# Editing a nanobody against a UPF0033 domain-containing protein

A helical lysine stood out in this site as the target residue that formed a salt bridge with the starting nanobody (VHH). The target was a UPF0033 domain-containing protein from Moorellaceae, and the sequence used may be one domain of it. Every structure and every effect on binding described here came from computation, not experiment.

Target: MAVYRLDTCGEMCPIPIVRTKVKLKELQPGDLLIVTSDHSCTSRSLAETVQKMGHRVEVREVAHGVWEVVIEKV

Starting nanobody: EVQLVESGGGLVQAGGSLRLSCVASGISISDHVLAWYRQPPGNERDWVATIDGDELYYADSVKGRFTVSRDNAKNTLYLQMNSLEPEDTATYYCWDVNDEIWGQGTLVTVSS

Co-folded model of the target and the binder:
């Protein structure tokens, strides 16, 4: 299991979602991808998209206006 | 080695049209997510459009005026820009999301 990070602060939909989809293709089942965003709408839309892809996902606010979308590739 | 080369920029009158090209080498664009960005003089680089397979995305400021497309046989990404306005003046870049590679840019100047 490896942990990867993707910083999408300053980016708006669809860019964070597209970058996440591309990165997930490079990962192995059981790996974690932590995507950082400074837009709550983007983090929510990203989490929904990833969950529909079948991966496990949690969203957490780690600072004021900064969210992490924690994705476990299944 | 992945390389992206933009072309087609130039000077155009407001209301005019221009088509930009981005020729890729070292990859097949059909399997990649590609985007157009622009950097107006003295400003930060702004997103313009993205092509992800058959899905097309546009910034609100260009929706209805710009069209992103590709020609897989020529390994080329296009941006058709219609109804150009002076605020569209910028250096336009193509970007390969998969490889995180930028082109060198092509300057578009829209005069009033």
């Amino acid at each position: 299991m490896a942990v990867y990070r993707l910083d999408t602060c300053g980016e708006m939909c669809p860019i964070p979602i597209v970058r996440t989809k591309v990165k997930l293709k490079e990962l192995q089942p059981g790996d974690l991808l932590i995507v950082t965003s400074d837009h709550s709408c983007t983090s929510r839309s990203l989490a929904e998209t990833v969950q529909k892809m079948g991966h496990r996902v949690e969203v957490r606010e780690v600072a004021h206006g900064v969210w992490e979308v924690v994705i476990e590739k299944v | 080695e992945v390389q992206l080369v933009e072309s087609g920029g130039g000077l155009v009158q407001a209301g005019g049209s221009l088509r930009l090209s981005c020729v890729a080498s070292g990859i097949s664009i059909s399997d990649h997510v590609l985007a157009w960005y622009r950097q107006p003089p003295g400003n930060e680089r702004d997103w313009v459009a993205t092509i992800d397979g058959d899905e097309l995305y546009y910034a609100d400021s260009v929706k209805g005026r710009f069209t992103v497309s590709r020609d897989n046989a020529k390994n080329t990404l296009y941006l058709q820009m219609n109804s150009l306005e002076p605020e569209d003046t910028a250096t336009y870049y193509c970007w390969d999301v998969n490889d995180e590679i930028w082109g060198q840019g092509t300057l578009v100047t829209v005069s009033s």

Numbering is sequential along each chain and follows no antibody scheme. The lysine, Lys21, shared a helical surface with the target's Pro14, Ile15, Val18, Arg19, Val22 and Glu26, next to Cys13 in a loop. Its salt-bridge partner was the binder's Asp52, while framework Trp47 lay against target Pro14 and Ile15. Each design was made from, and compared with, the best so far, called the parent.

## p.Val97Arg

The binder's Val97, in CDR3, rested on target Val18, Arg19 and Val22. With arginine in its place, predicted affinity fell. No reliable pose emerged, but a positive charge probably suited neither the nonpolar valines nor the like-charged Arg19.

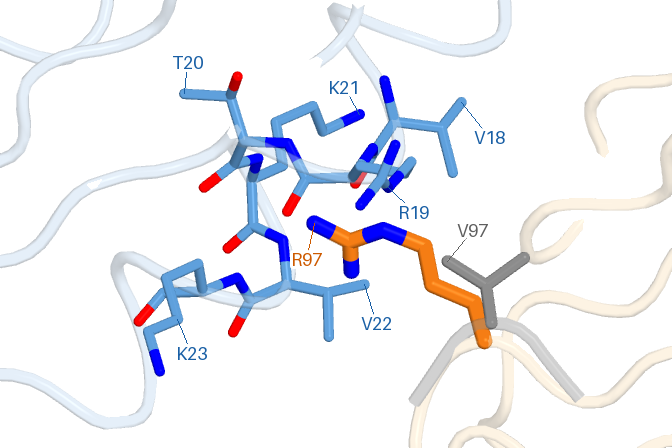
The p.Val97Arg variant laid onto the parent's pose near target Val18, Arg19 and Val22, with the old side chain gray, the new one orange and target residues blue. The close-ups each come from a single predicted structure, whose polar contacts are dashed; the text counts only contacts that most of the models share.

## p.Thr50Gly

Thr50, in the binder's CDR2, only grazed target Ile15. The glycine design ranked worse and could not be placed with confidence. Removing the side chain may have left a gap or loosened the strand.

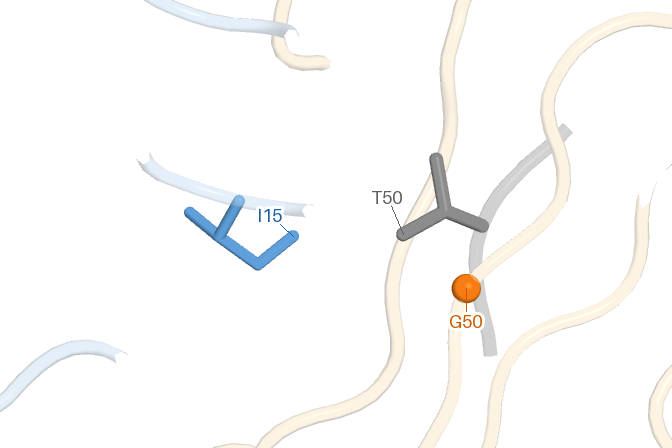
The p.Thr50Gly edit beside target Ile15.

## p.Thr50Ser

Serine kept the hydroxyl of binder Thr50 but dropped its methyl group, near target Ile15. This design came out behind in the prediction, again with an uncertain pose. Together with glycine, it suggested that nonpolar bulk mattered here and that a hydroxyl was not enough.

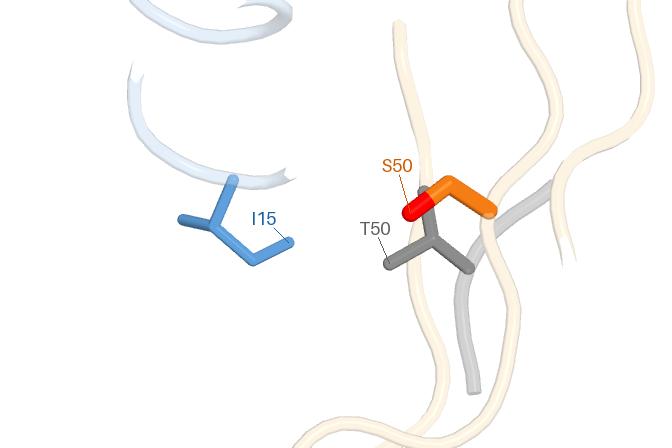
Target Ile15 with the p.Thr50Ser edit.

## p.Trp95Gln

The binder's CDR3 Trp95 lay against target Arg19. Exchanging it for glutamine was predicted to be damaging, and no dependable pose was found. An indole offers arginine a broad, electron-rich face, which a small amide probably could not replace.

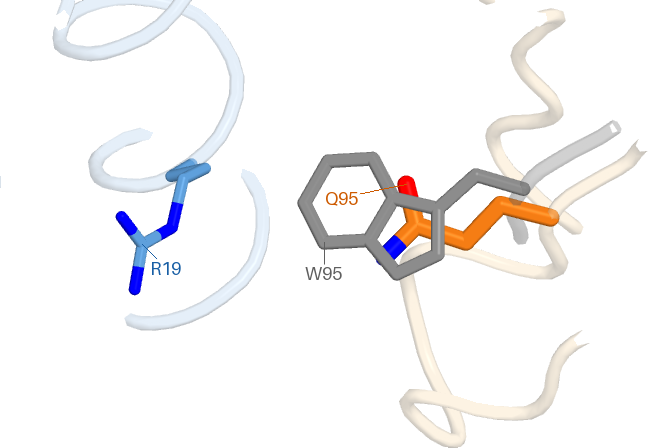
The p.Trp95Gln edit next to target Arg19.

## p.Tyr57Leu

Tyr57, in the binder's CDR2, covered target Pro14. Leucine was predicted to be tolerated, ranking about level with the parent, which was retained. Leu57 still met Pro14, so that contact apparently needed no aromatic ring. Binder Val33 lost its packing on target Val18 and the Asp52 salt bridge disappeared, losses that the level ranking did not reflect.

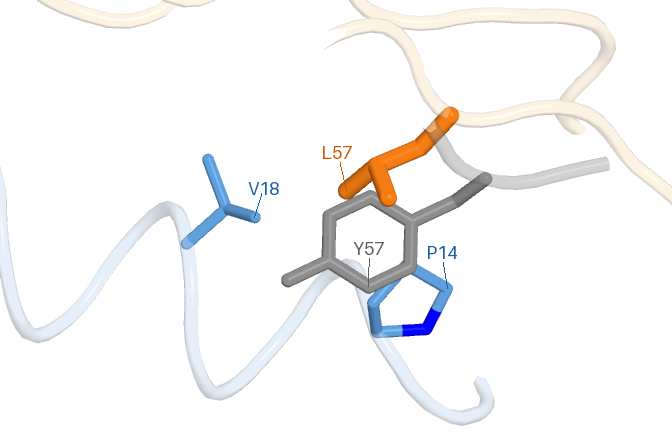
The p.Tyr57Leu edit with target Pro14 and Val18.

## p.Tyr57Trp and p.Asn98His

These edits enlarged binder Tyr57, on target Pro14, and CDR3 Asn98, on target Val22. By the model, the design was less likely to bind. Its pose was unresolved; either new ring might have crowded the interface, but their effects could not be separated.

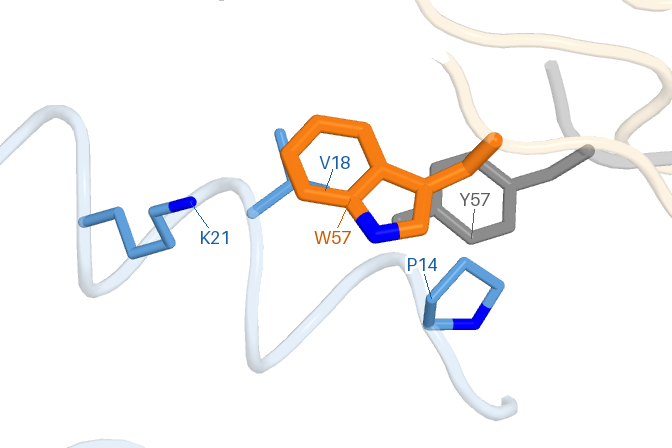
The p.Tyr57Trp edit near target Pro14, Val18 and Lys21.

## p.Ser28Asp and p.Asn98Gln

Binder Ser28, in CDR1, had no consistent target contact, whereas Asn98 leaned on target Val22. With aspartate and glutamine at these positions, predicted affinity fell. The model offered no trustworthy pose to show whether the added charge or the longer amide was responsible.

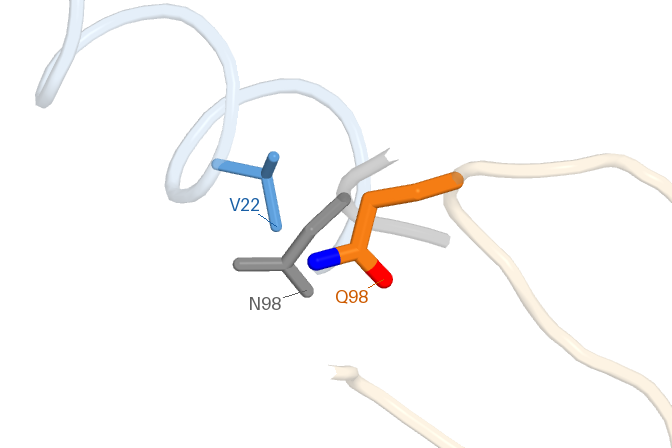
The p.Asn98Gln edit beside target Val22.

## p.Val33Ser and p.Val97Phe

The binder's CDR1 Val33 sat against target Val18 and Val22, both also touched by Val97, which additionally met Arg19. Serine at 33 with phenylalanine at 97 came out ahead in the prediction, and this design became the parent.

Phe97 spread across target Ile15, Val18 and Arg19, while Ser33 only brushed the two valines and binder Trp95 no longer packed on Arg19. The new ring plausibly covered nonpolar surface and took over the arginine contact, perhaps in room freed by serine. Neither edit could be credited alone from this pair.

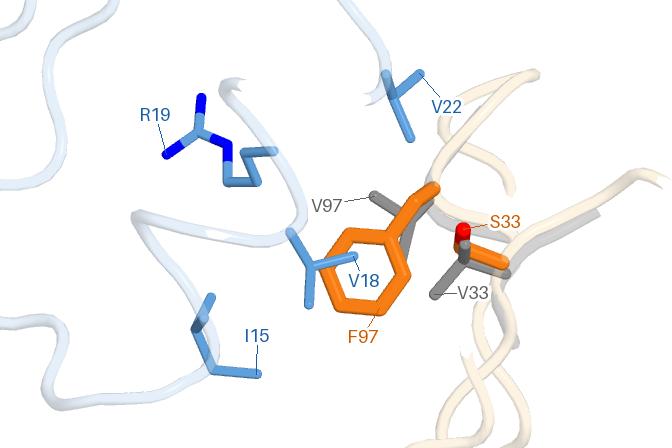
The p.Val33Ser and p.Val97Phe edits with target Ile15, Val18, Arg19 and Val22.

## p.Asp52Met and p.Tyr57Phe

In this parent, the binder's CDR2 Asp52 touched target Val18 as well as pairing with Lys21, and Tyr57 remained on Pro14. The methionine and phenylalanine design ranked worse. Met52 lay against Val18 and Lys21, Phe57 reached Pro14 and Val18, and binder Thr50 settled onto Val18. The extra packing apparently did not repay the lost salt bridge, though removing the tyrosine hydroxyl may also have counted.

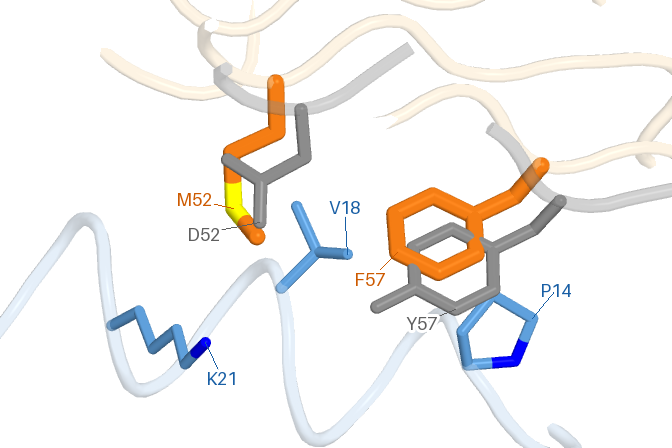
The p.Asp52Met and p.Tyr57Phe edits with target Pro14, Val18 and Lys21.

## p.Asp52Asn

Asparagine preserved the shape of binder Asp52, which met target Val18 and Lys21, but removed its charge. Predicted affinity fell. Asn52 made only a glancing contact with Lys21 and no longer packed on Val18. This single edit pointed to the negative charge as the useful feature.

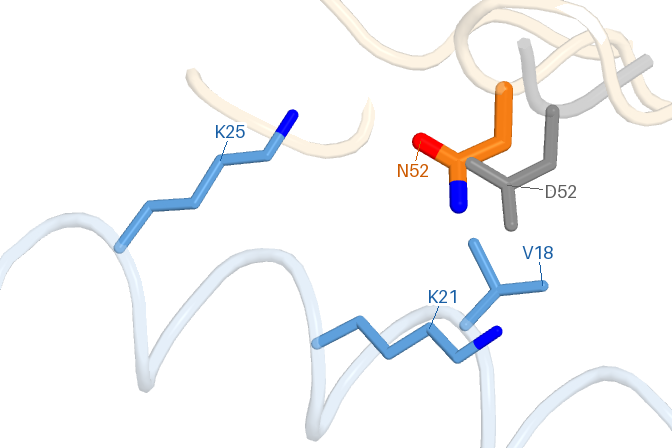
The p.Asp52Asn edit near target Val18, Lys21 and Lys25.

## p.Asp52Glu and p.Phe97Pro

Glutamate lengthened the binder's acidic partner for target Lys21, and proline replaced the ring lying on Ile15, Val18 and Arg19. The pair was predicted to be severely damaging and yielded no credible pose. Proline removed aromatic surface and may have bent CDR3, so the result did not establish whether glutamate alone would serve.

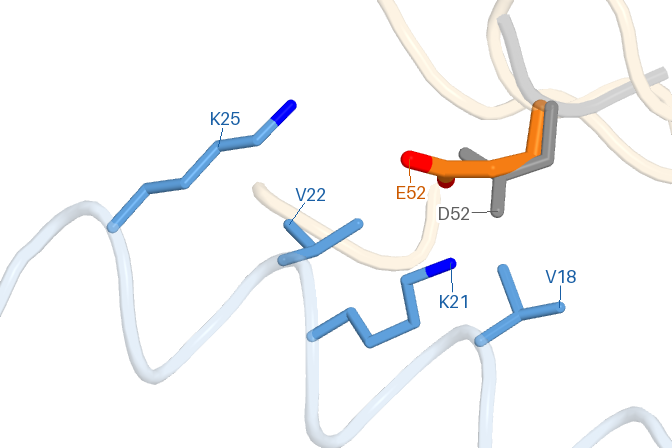
The p.Asp52Glu edit among target Val18, Lys21, Val22 and Lys25.

## p.Thr50Val

Binder Thr50 now lightly touched target Ile15 and Val18. When valine replaced it, swapping a hydroxyl for a methyl group, predicted affinity rose sharply, and the edit was carried into the new parent.

Val50 skimmed Pro14, Ile15 and Val18, contacts too light to explain so large a gain by themselves. Valine may have spared the cost of burying a polar group beside nonpolar residues. That reading also fitted glycine and serine, which both offered less nonpolar bulk than threonine.

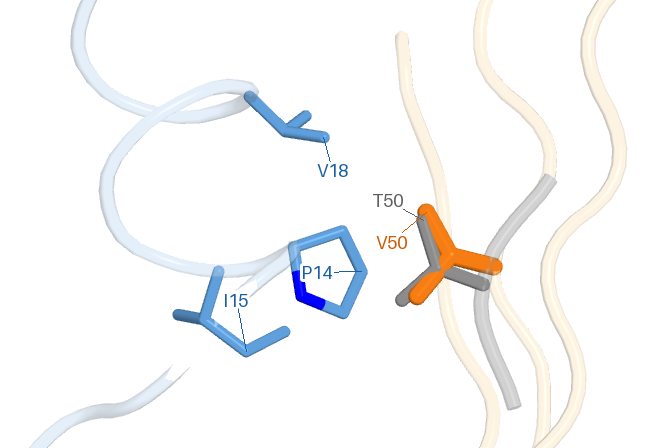
The p.Thr50Val edit facing target Pro14, Ile15 and Val18.

## p.Tyr57Ile and p.Asn98Ser

Binder Tyr57 and Asn98 still rested on target Pro14 and Val22, respectively. With isoleucine and serine there, the design was less likely to bind, by the model. Ile57 held Pro14, Ser98 just reached Val22 and Glu26, and binder Phe97 gained Val22. However, Asp52 lost its packing on Val18, and the parent's salt bridge from CDR2 Glu55 to target Lys21 was gone. These indirect losses may have mattered, but could not be assigned to either edit.

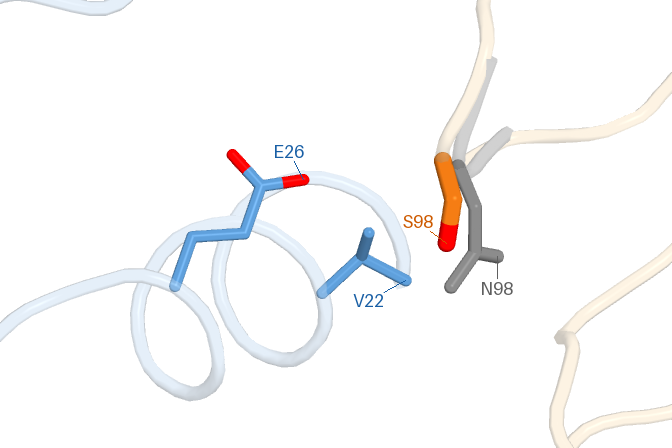
The p.Asn98Ser edit with target Val22 and Glu26.

## p.Asp52Trp

Tryptophan put a large neutral ring in place of binder Asp52, which touched target Val18 and paired with Lys21. The design ranked far worse. The nanobody adopted a different pose, with Trp52 on Pro14 and Val18. Loss of charge, as with asparagine and methionine, was probably compounded by bulk that did not fit the earlier arrangement.

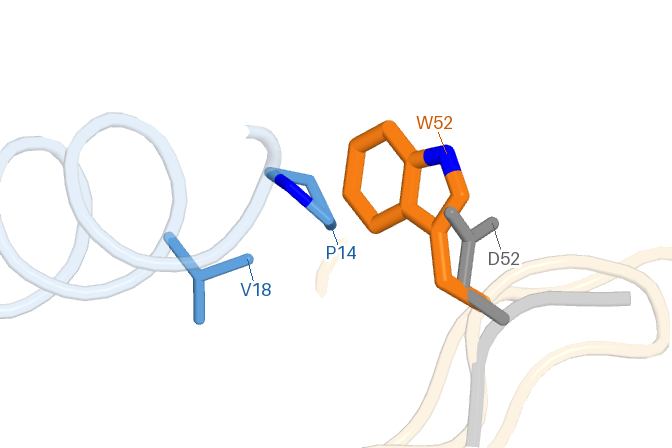
The p.Asp52Trp edit near target Pro14 and Val18, with the parent laid onto the new pose.

## p.Phe97Leu

Binder Phe97 spanned target Ile15, Val18 and Arg19. On changing it to leucine, predicted affinity fell steeply. Leu97 kept only Val18, and although binder Val50 gained packing on Val18 and Glu100 formed a salt bridge with Arg19, these did not compensate. Hydrophobicity alone seemed insufficient, and the ring's reach and flat face were the likely assets.

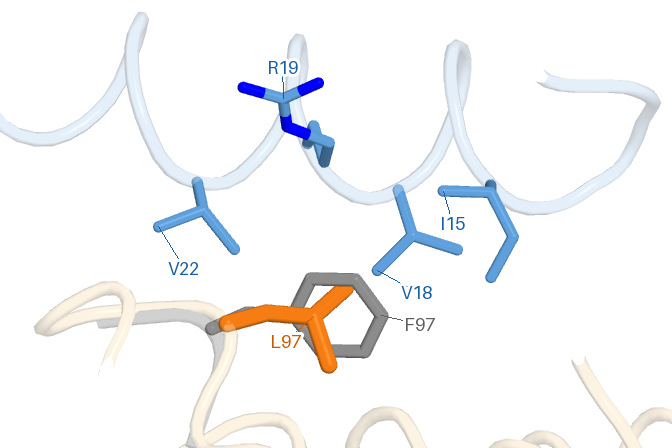
The p.Phe97Leu edit with target Ile15, Val18, Arg19 and Val22.

## p.Tyr57Pro

Proline replaced binder Tyr57 opposite target Pro14. The prediction left this design about even with the parent, and the edit was not kept. Pro57 still packed on Pro14. As with leucine, a modest nonpolar surface seemed adequate.

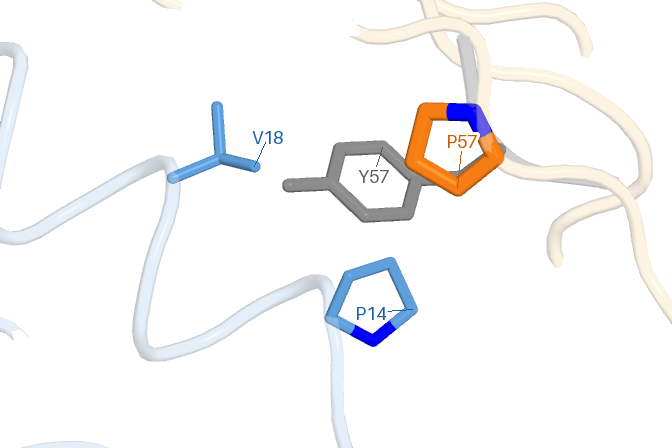
The p.Tyr57Pro edit beside target Pro14 and Val18.

## p.Ser33Phe and p.Phe97Val

These edits moved the binder's phenylalanine from position 97, over target Ile15, Val18 and Arg19, to position 33, where serine had brushed Val18 and Val22. The design came out far behind in the prediction.

Phe33 met Val18, Lys21 and Val22, and Val97 resumed its original contacts, which did not include Ile15. Binder Trp95 returned to Arg19 and Val50 packed on Val18, while Asp52 lost Val18. Given the leucine result, losing the ring at 97 was a likely cause, though crowding at 33 remained possible.

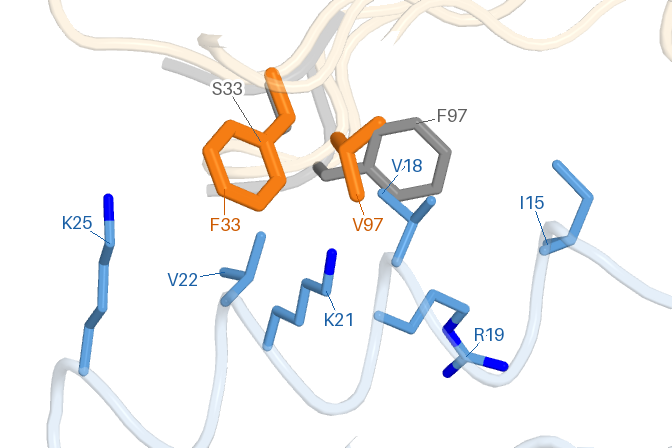
The p.Ser33Phe and p.Phe97Val edits with target Ile15, Val18, Arg19, Lys21 and Val22.

## p.Glu55Gln and p.Asn98Val

Binder Glu55 paired with target Lys21, and Asn98 lay on Val22. Glutamine and valine together were predicted to be tolerated, with no clear change, so the parent stood. Gln55 barely reached Lys21, and Val98 grazed Val22 and Glu26. Unless the edits offset each other, the Glu55 salt bridge mattered less than that of Asp52.

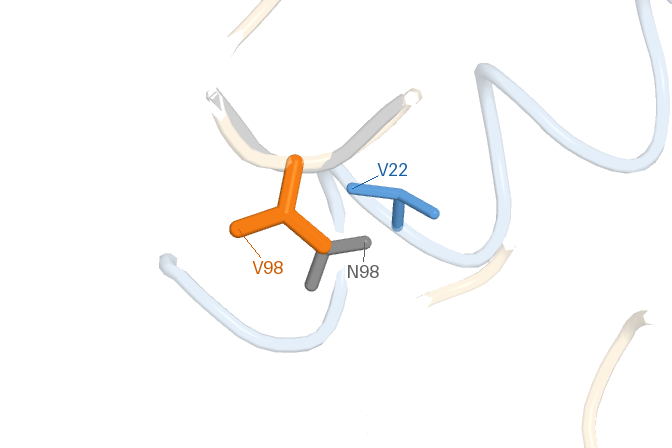
The p.Asn98Val edit next to target Val22.

## The final design

The best design carried p.Val33Ser, p.Thr50Val and p.Val97Phe. It ranked far better than the start, with a moderately confident predicted interface.

Final nanobody: EVQLVESGGGLVQAGGSLRLSCVASGISISDHSLAWYRQPPGNERDWVAVIDGDELYYADSVKGRFTVSRDNAKNTLYLQMNSLEPEDTATYYCWDFNDEIWGQGTLVTVSS

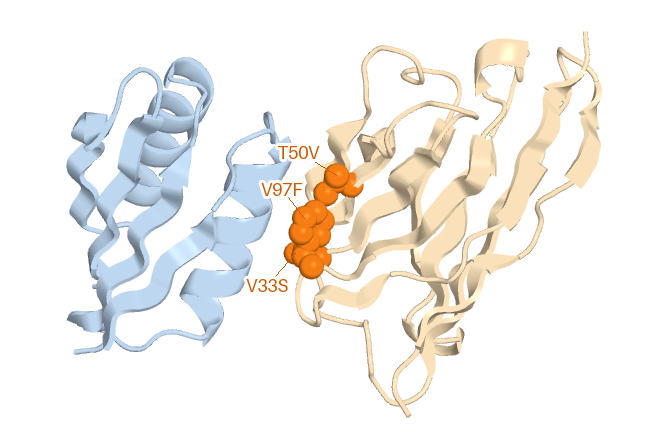
The whole final complex, with the target pale blue, the binder pale orange and side chains that differ from the start as orange spheres.

## What this target wants from a binder

The predictions favored an aromatic ring at binder position 97, across target Ile15, Val18 and Arg19, in company with a small residue at 33 whose own contribution was never isolated. They favored nonpolar valine at 50, near Pro14, Ile15 and Val18, and a negatively charged aspartate at 52, facing Lys21.

Binder Trp47 also lay on Pro14 and Ile15 but was never edited. Position 57 accepted tyrosine, leucine or proline against Pro14. Glu55 and Asn98 contacted Lys21 and Val22, yet could be replaced together by glutamine and valine at no clear predicted cost.

The predictions argued against shrinking position 50, neutralizing 52 or giving it a bulky ring, and putting arginine or a smaller aliphatic residue at 97. Glutamine at 95 was also disfavored, though tested only in the starting design. Extra contacts elsewhere did not make up for losing the ring at 97 or the charge at 52.